# Refining a nanobody against Kyrpidia thymidine kinase

The target is thymidine kinase from Kyrpidia: MKTVKAAMRPGTSILIVGAMGVGKTTTARVLEQNYGYRRYSLAEPIHRVVETAFPWLKDEAKSIRRTYLQRTGAFLRSFVPNPILRHAEAALENSTGPLVIDDGRTVEEAEWARERGMAVVVLTCEDDERRRRLLARDGALPGPIAFKDATEQEWTRVQAPRVDTTHLSPAEAALALLAAIDL

The starting binder is a nanobody: QVQLQESGGGLVQAGGSLRVSCAASGRTSGGYNLAWFRQAPGKEREFLAAMFRNGVALYGDSVRGRFTISRDYAKNSVDLQLDGLRPEDTAVYYCAAISARYFSRRADEYAYWGQGTQVTVSS

Computed backbone of the complex, before any changes:
């Protein structure tokens, strides 16, 4: 049995908010694999800019690429957050089923999601465990600036249910997340 | 503010069973997630199980398959059935509450605690 019927909320798209390394993407993968969600990333336009402007980065370490993505994202959001959210809005409108957006970071993104009837959930994780997860995933830790980037701290101001993933598997985090939005 | 009262602890022989109950008073129906922890002498509090408002339960690794959490709507209580008890299950069993908007397995995230009920398993 791969499907958990009792926890389903079909038709409600989700924005997952949290700092890097809290388990947003792994939790979203469970939602996609087992609960009928399609994953979507706000970062897609940022990746396209970085790939176009800095094509040599494809051969660099992931930690170096992350710094460029974070700086480019901050730069683009300093002008107009609407282009990124307009891409997300089109994806939401064109989807045949519920979306899970796995890279929410800001209060503005959370408010955008709520205005469109999405559920918002914050994932948290103890800093030592986040560091461990990032090291295991990437082979290196991000630099101090990238780890403490303003978008990596703004989740503290997002008013939404919270799930502490420090001691949860991705499957348990998905169950807790679905229970939290059932409020 | 919520007040929690545990009951049902006691002495039981190895292999036996007990049922511990957590009665919540105040305005708790929908305001809090309830969880069970235990603390053996000289050890940190260990997460055992949590019950969400929608009936979903999560279990700690050490007790999966032996302990069962359930809600009694008539008594407004959350119960933990302890089966297959072993001497190493001897501990004070605590009920704890956290805002329904939160979930964590970490004891230091829980705001409200009962007084605890002693479970002692003889060999």
């Amino acid at each position: 049995m791969k499907t958990v019927k009792a926890a389903m909320r079909p038709g409600t798209s989700i924005l997952i908010v949290g700092a890097m390394g809290v388990g947003k993407t792994t939790t979203a993968r469970v939602l996609e694999q087992n609960y009928g969600y399609r994953r979507y990333s706000l970062a897609e336009p940022i990746h396209r800019v970085v790939e176009t402007a800095f094509p040599w980065l494809k051969d660099e370490a992931k930690s170096i690429r992350r710094t460029y993505l974070q700086r480019t994202g901050a730069f683009l959001r300093s002008f107009v957050p609407n282009p990124i959210l307009r891409h997300a809005e089109a994806a939401l409108e064109n989807s045949t089923g519920p979306l899970v957006i796995d890279d929410g970071r800001t209060v503005e993104e959370a408010e955008w999601a709520r205005e469109r009837g999405m559920a918002v959930v914050v994932l948290t994780c103890e800093d030592d465990e986040r560091r461990r997860r990032l090291l295991a995933r990437d082979g290196a830790l991000p630099g101090p600036i990238a780890f403490k980037d303003a978008t990596e701290q703004e989740w503290t101001r997002v008013q939404a249910p919270r799930v502490d993933t420090t001691h949860l598997s991705p499957a348990e985090a998905a169950l807790a997340l679905l229970a939290a939005i059932d409020l | 503010q919520v007040q929690l009262q545990e009951s049902g602890g006691g002495l039981v022989q190895a292999g036996g069973s007990l049922r511990v109950s957590c009665a919540a008073s105040g305005r708790t129906s929908g305001g809090y997630n309830l969880a069970w922890f235990r603390q053996a002498p000289g050890k940190e509090r260990e997460f055992l199980a949590a019950m969400f408002r929608n009936g979903v339960a999560l279990y700690g690794d050490s007790v999966r398959g032996r302990f069962t959490i359930s809600r009694d709507y008539a008594k407004n209580s959350v119960d933990l059935q302890l089966d297959g008890l072993r001497p190493e299950d001897t501990a004070v069993y605590y009920c704890a509450a956290i805002s329904a908007r939160y979930f964590s397995r970490r004891a230091d995230e829980y705001a409200y605690w009962g007084q605890g009920t002693q479970v002692t398993v003889s060999s």

The site lies near the end of the target's sequence. It includes a strand from Arg162 to Asp164, a loop carrying Thr166, His167 and Leu168, a helix face from Glu172 to Asp182, and Leu183 just beyond. The nanobody's CDR3 loop runs along the strand, while CDR2 faces the helix. Residues are numbered sequentially along each chain, without an antibody numbering scheme.

All structures and outcomes here come from computation, and none from experiment. Each round edits the best design so far, called the template, and is compared with it.

## CDR3 and the target's strand

Round 1 puts aspartate in place of the binder's Ser99, a CDR3 residue with no lasting target contact. The design ranks better and becomes the template. Asp99 makes no steady contact either, so the contacts do not explain the gain; an effect on the loop's shape is one possibility.

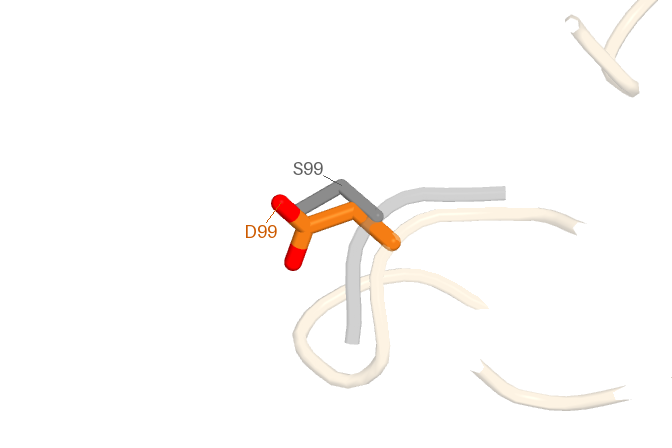
Aspartate in place of Ser99, with no target residue near enough to draw; in close-ups the old side chain is gray, the new one orange and target residues blue. Each close-up shows one of several predicted models, with close polar atoms joined by dashes; the text counts only contacts that most of the models share.

Round 2 tries arginine in place of Ser104, which nestles against the target's Asp164 and hydrogen-bonds to it. The predicted loss is large, and the binder can no longer be placed with confidence. Arginine might seem a natural partner for aspartate, but it is probably too long for the space serine occupies.

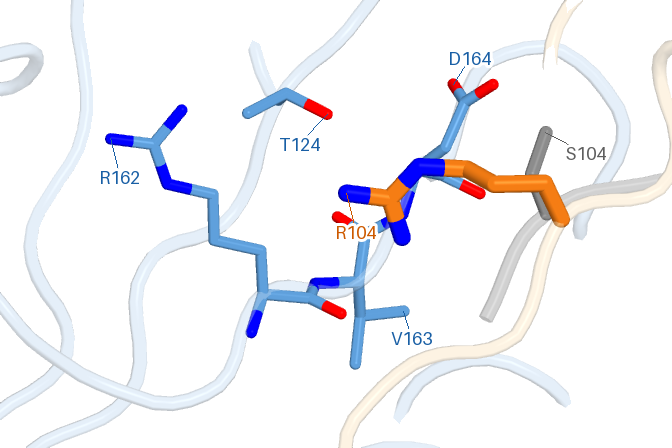
Arginine in place of Ser104, overlaid on the template's pose near target Arg162, Val163 and Asp164.

## CDR2, the helix and the neighboring loop

Round 3 places methionine at CDR2's Leu58, which rests against the target's Glu172. Predicted affinity increases greatly, and the edit is carried forward. Met58 keeps that contact and also reaches the target's Leu168. Its longer, unbranched side chain probably extends to a nonpolar surface that leucine misses.

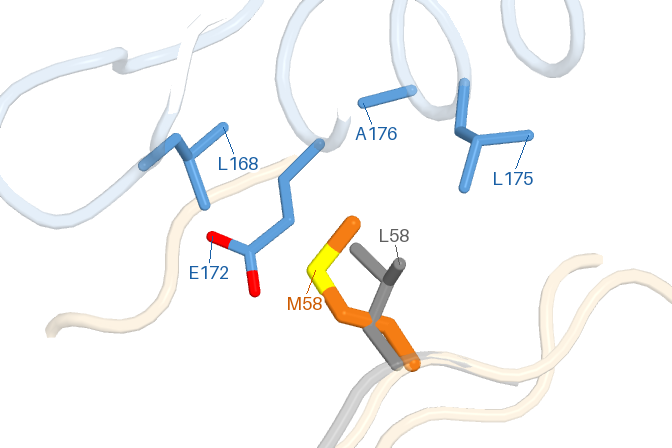
Methionine in place of Leu58, with target Leu168, Glu172, Leu175 and Ala176.

Round 4 combines tyrosine in place of Arg53, serine in place of Val56 and asparagine in place of Arg105. In the template, Arg53 lies against the target's Leu183 and Val56 against Leu175. Arg105, in CDR3, contacts His167 and Leu168, hydrogen-bonds to the His167 backbone and forms a salt bridge with Glu172. The modelled interface improves, and all three edits join the template.

Tyr53 still leans on Leu183, while Ser56 only grazes Leu175. Asn105 keeps the loop contacts and the hydrogen bond but gives up the salt bridge. Elsewhere, the binder's Met58 gains contact with Leu175, and its Arg106 settles against Thr166 and His167. Closer packing may account for the gain, but this round cannot credit any one edit.

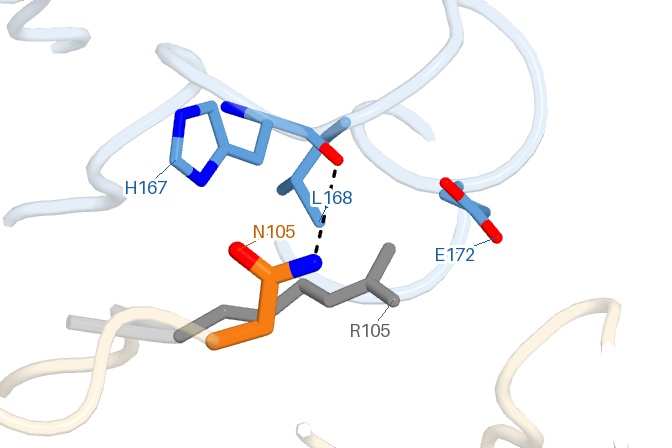
Asparagine in place of Arg105, with target His167, Leu168 and Glu172.

## Along the strand, loop and helix

Round 5 returns to the binder's Ser104, the hydrogen-bond partner of the target's Asp164, and substitutes glycine. This ranks far worse, with no reliable binding arrangement. Glycine cannot crowd anything, so small size alone seems insufficient. The likely costs are the missing hydroxyl and a more flexible loop.

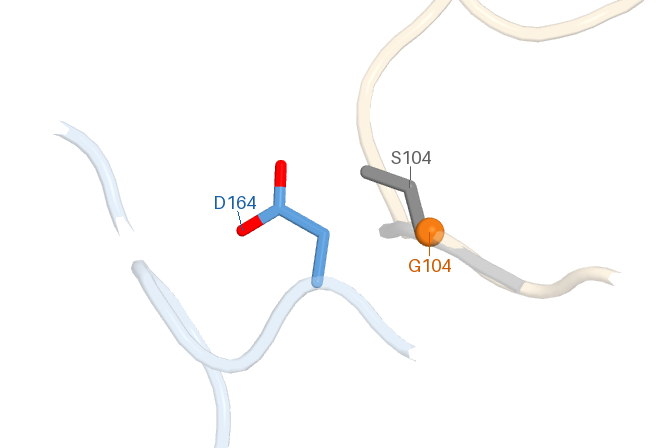
Glycine in place of Ser104, beside target Asp164.

In round 6, threonine stands in place of CDR2's Ala57, which only brushes the target's Leu175. The modelled interface deteriorates sharply, and the binder's position becomes uncertain. So faint a contact does not explain this, though a branched side chain might disturb CDR2 itself.

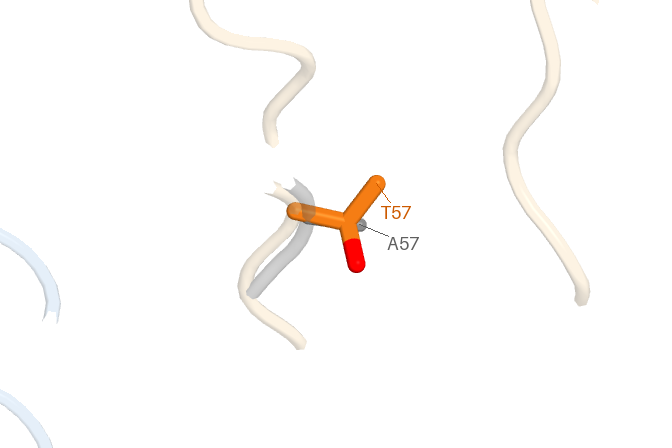
Threonine in place of Ala57, overlaid on the template's pose, with no target residue near enough to draw.

Round 7 tests methionine in place of Arg101. This CDR3 arginine lies against the target's Pro161 and Leu183, and its backbone hydrogen-bonds to that of Arg162. A large predicted loss follows, leaving no trustworthy model of the complex. Methionine can make the same backbone bond, so the difference presumably lies in arginine's reach or charge, although no salt bridge is seen.

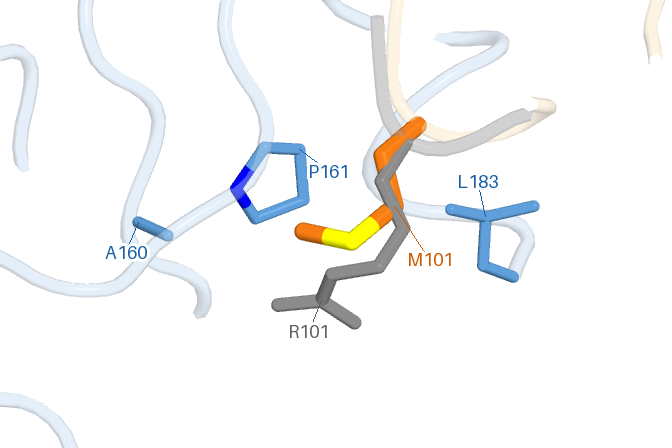
Methionine in place of Arg101, overlaid on the template's pose near target Ala160, Pro161 and Leu183.

Round 8 puts leucine in place of Asn105, which touches the target's His167 and Leu168 and hydrogen-bonds to the His167 backbone. Predicted affinity decreases. Leu105 touches the same residues, but the hydrogen bond is gone. The binder's Arg106 also loses its packing on Thr166 and His167, and Tyr53 leaves Leu183. A side chain that donates a hydrogen bond probably helps seat CDR3 here.

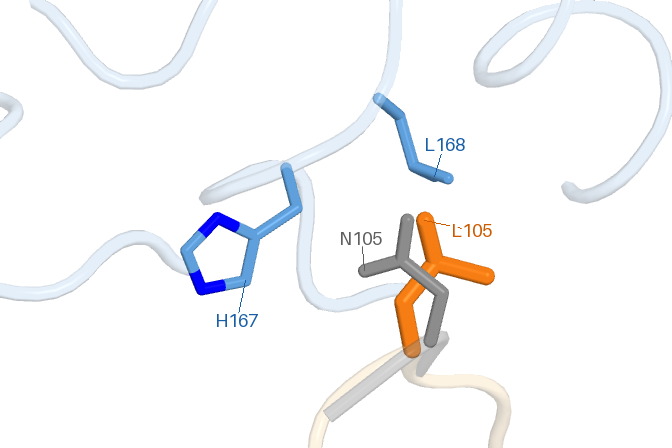
Leucine in place of Asn105, with target His167 and Leu168.

## The end of the helix and the rim of the site

Round 9 introduces isoleucine in place of CDR2's Asn54, which in the template touches the target's Ala179 and Asp182 and hydrogen-bonds to the latter. The variant ranks far worse and has no dependable placement. Isoleucine would set a branched hydrocarbon beside a carboxylate, probably depriving it of a polar partner.

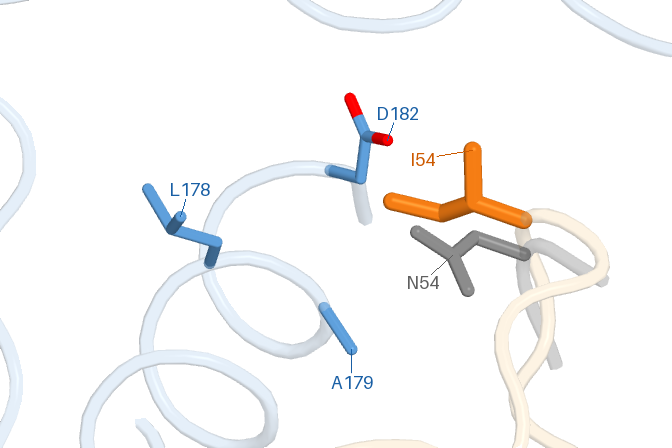
Isoleucine in place of Asn54, overlaid on the template's pose near target Leu178, Ala179 and Asp182.

Round 10 brings together glutamine in place of Gly30, tyrosine in place of Phe52 and tyrosine in place of Asn54. Gly30, in CDR1, has no steady target contact. Phe52 covers the target's Ala176 and Ala179, and Asn54 bonds to Asp182. Predicted affinity falls steeply, and no convincing complex emerges. Extra bulk against the helix could be responsible, as could losing the asparagine, but the edits cannot be separated.

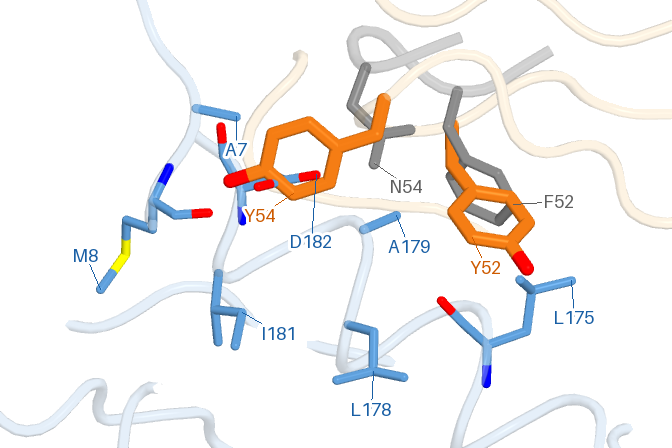
Tyrosines in place of Phe52 and Asn54, overlaid on the template's pose near target Leu175, Leu178, Ala179 and Asp182.

Round 11 changes only the binder's Gly30, which makes no lasting contact, to tryptophan. Here the predicted loss is large and the binding arrangement unresolved. The contacts offer no explanation, but CDR1 may need glycine's backbone freedom or lack room for a side chain.

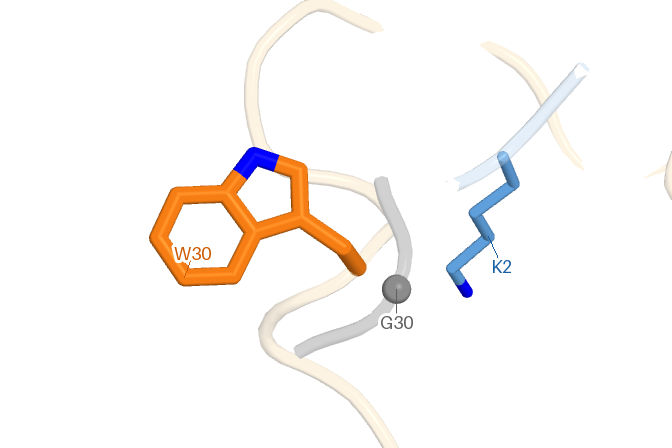
Tryptophan in place of Gly30, overlaid on the template's pose near target Lys2.

Round 12 uses arginine in place of Tyr53, valine in place of Ala100 and methionine in place of Arg101. All three original residues meet the target's Leu183, Ala100 only lightly, and Arg101 also contacts Pro161 and the Arg162 backbone. The modelled interface deteriorates.

Arg53 now just skims Leu183, and Val100 has no steady contact. Met101 keeps Pro161 and the backbone bond but loses Leu183, while the binder's Asn54 loses its hydrogen bond to Asp182. A looser hold on this end of the target is the likely cause. The contacts do not show why the loss is milder than with Met101 alone.

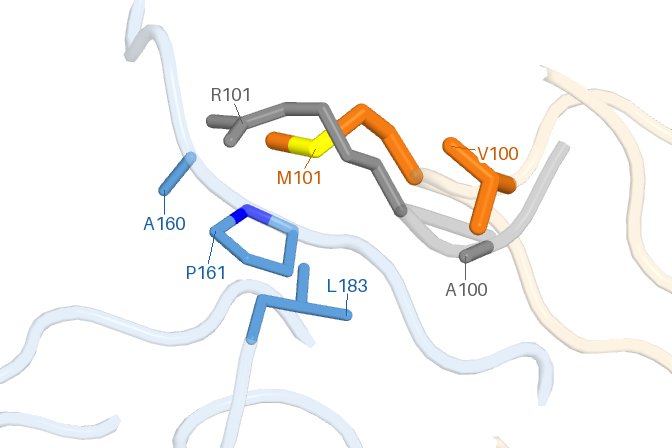
Valine in place of Ala100 and methionine in place of Arg101, with target Ala160, Pro161 and Leu183.

Round 13 sets aspartate in place of the binder's Ser56, which grazes the target's Leu175. The design ranks far worse and cannot be positioned reliably. Valine and serine are both compatible with a modelled complex, so the trouble may be a negative charge beside a nonpolar patch on an acidic helix.

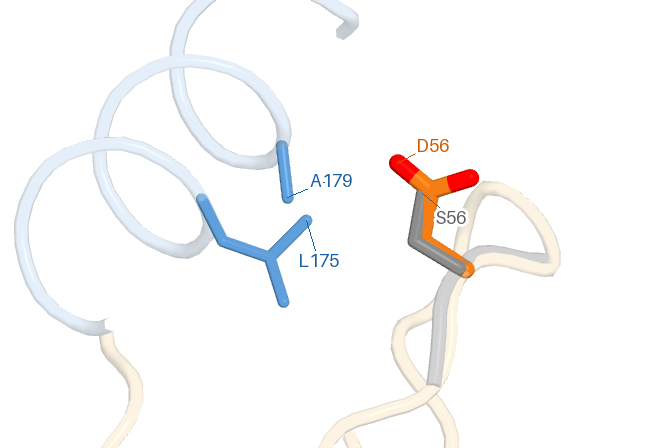
Aspartate in place of Ser56, overlaid on the template's pose near target Leu175 and Ala179.

## CDR3 and its surroundings

Round 14 examines leucine in place of Phe103. This CDR3 ring lies on the target's Leu168 and Ala176, while its backbone hydrogen-bonds to the backbones of Arg162 and Asp164. Predicted affinity drops heavily, and no firm placement remains. Leucine is also hydrophobic, but probably fills the space between loop and helix less well than a broad ring.

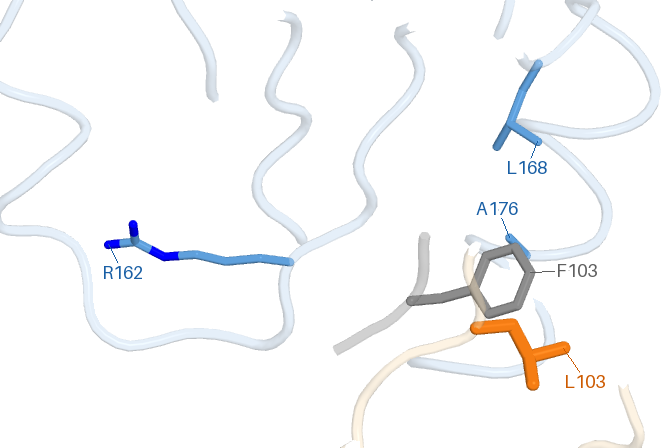
Leucine in place of Phe103, overlaid on the template's pose near target Arg162, Leu168 and Ala176.

Round 15 has proline in place of Ser104, the binder residue whose side chain sits against the target's Asp164. The result is a large predicted loss, with the binder's position in doubt. Proline restricts the backbone beside the strand pairing and, like arginine and glycine, lacks a hydroxyl. Together these variants suggest that the position needs a short hydrogen-bonding side chain.

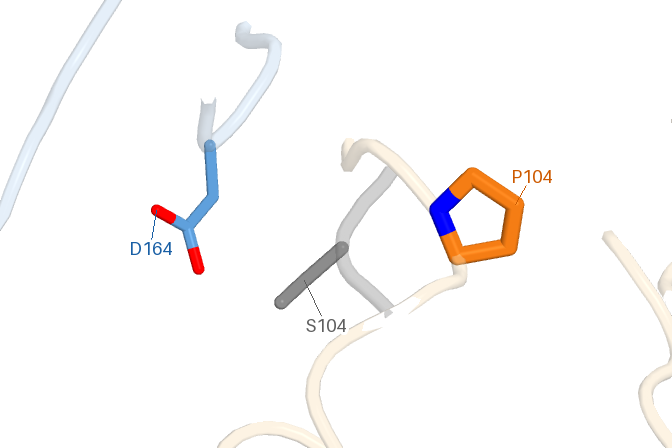
Proline in place of Ser104, overlaid on the template's pose beside target Asp164.

Round 16 combines serine in place of Thr28, arginine in place of Tyr53 and valine in place of Ala100. Thr28, in CDR1, has no steady contact; Tyr53 rests on the target's Leu183, and Ala100 brushes it. The ranking is essentially unchanged, so the template stays. Ser28 remains out of steady contact, and Arg53 and Val100 touch Leu183 lightly. These positions seem fairly tolerant, which points to Met101 as the likely source of the loss in round 12.

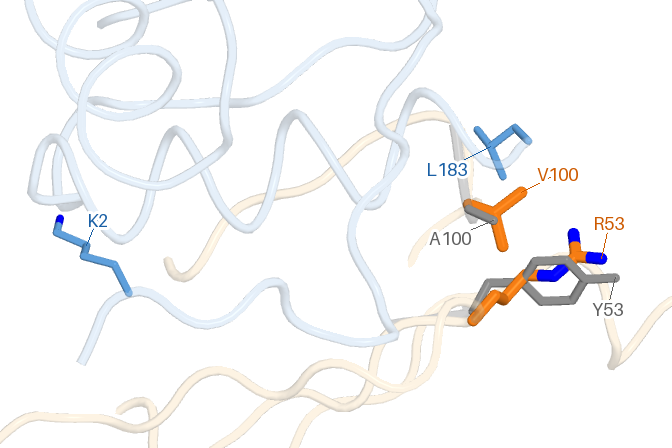
Arginine in place of Tyr53 and valine in place of Ala100, with target Lys2 and Leu183.

Round 17 restores arginine in place of the binder's Asn105, which contacts the target's His167 and Leu168. Predicted affinity holds about level, and Asn105 is retained. Arg105 keeps these contacts and the hydrogen bond to the His167 backbone, and it regains the salt bridge with Glu172. The hydrogen bond, which leucine cannot make, thus appears to matter more than the charge. The gain in round 4 probably owes more to the CDR2 edits.

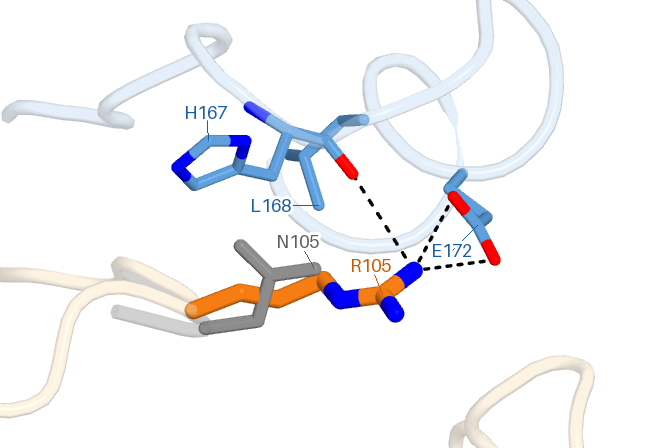
Arginine in place of Asn105, with target His167, Leu168 and Glu172.

Round 18 puts leucine in place of Arg106, which forms a salt bridge with the target's Asp164 and lies along Thr166 and His167. The modelled interface deteriorates severely, leaving no credible arrangement. Leucine cannot pair with Asp164, and the binder's nearby Glu109 may repel that aspartate more without a positive charge to offset it.

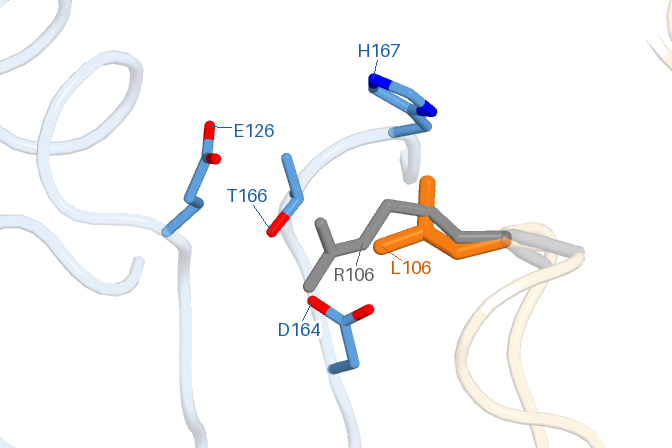
Leucine in place of Arg106, overlaid on the template's pose near target Glu126, Asp164, Thr166 and His167.

## The whole interface

The best design is the template from round 4, carrying Tyr53, Ser56, Met58, Asp99 and Asn105. It ranks far better than the starting nanobody, and its interface is predicted with confidence.

Its sequence is: QVQLQESGGGLVQAGGSLRVSCAASGRTSGGYNLAWFRQAPGKEREFLAAMFYNGSAMYGDSVRGRFTISRDYAKNSVDLQLDGLRPEDTAVYYCAAIDARYFSNRADEYAYWGQGTQVTVSS

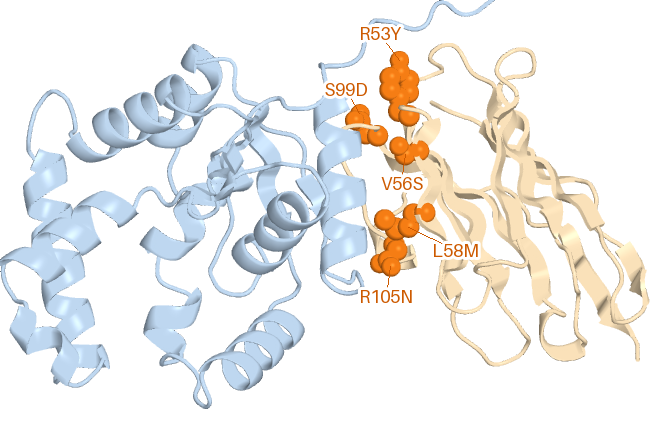
The final complex, with the target pale blue, the binder pale orange and side chains that differ from the start shown as orange spheres.

Against this target, the predictions favor a CDR3 that pairs its backbone with the strand at Arg162 and Asp164. Within that loop they favor arginine at 101, the phenylalanine ring at 103, serine at 104 and arginine at 106, the last two engaging the target's Asp164. Position 105 does best with a hydrogen-bond donor for the His167 backbone, either asparagine or arginine. Aspartate is preferred to serine at 99, for reasons the contacts do not reveal.

Along the helix, the predictions favor methionine at binder position 58, reaching across the target's Leu168, Glu172 and Leu175, and asparagine at 54 to meet Asp182. The binder's Phe52 over Ala176 and Ala179, and its Arg64 salt bridge with Glu172, also belong to the modelled interface, though neither is tested alone.

The predictions disfavor nonpolar replacements for the binder's polar contacts, a negative charge at 56, and added bulk at Ala57 or Gly30, even though those two residues have little or no contact with the target.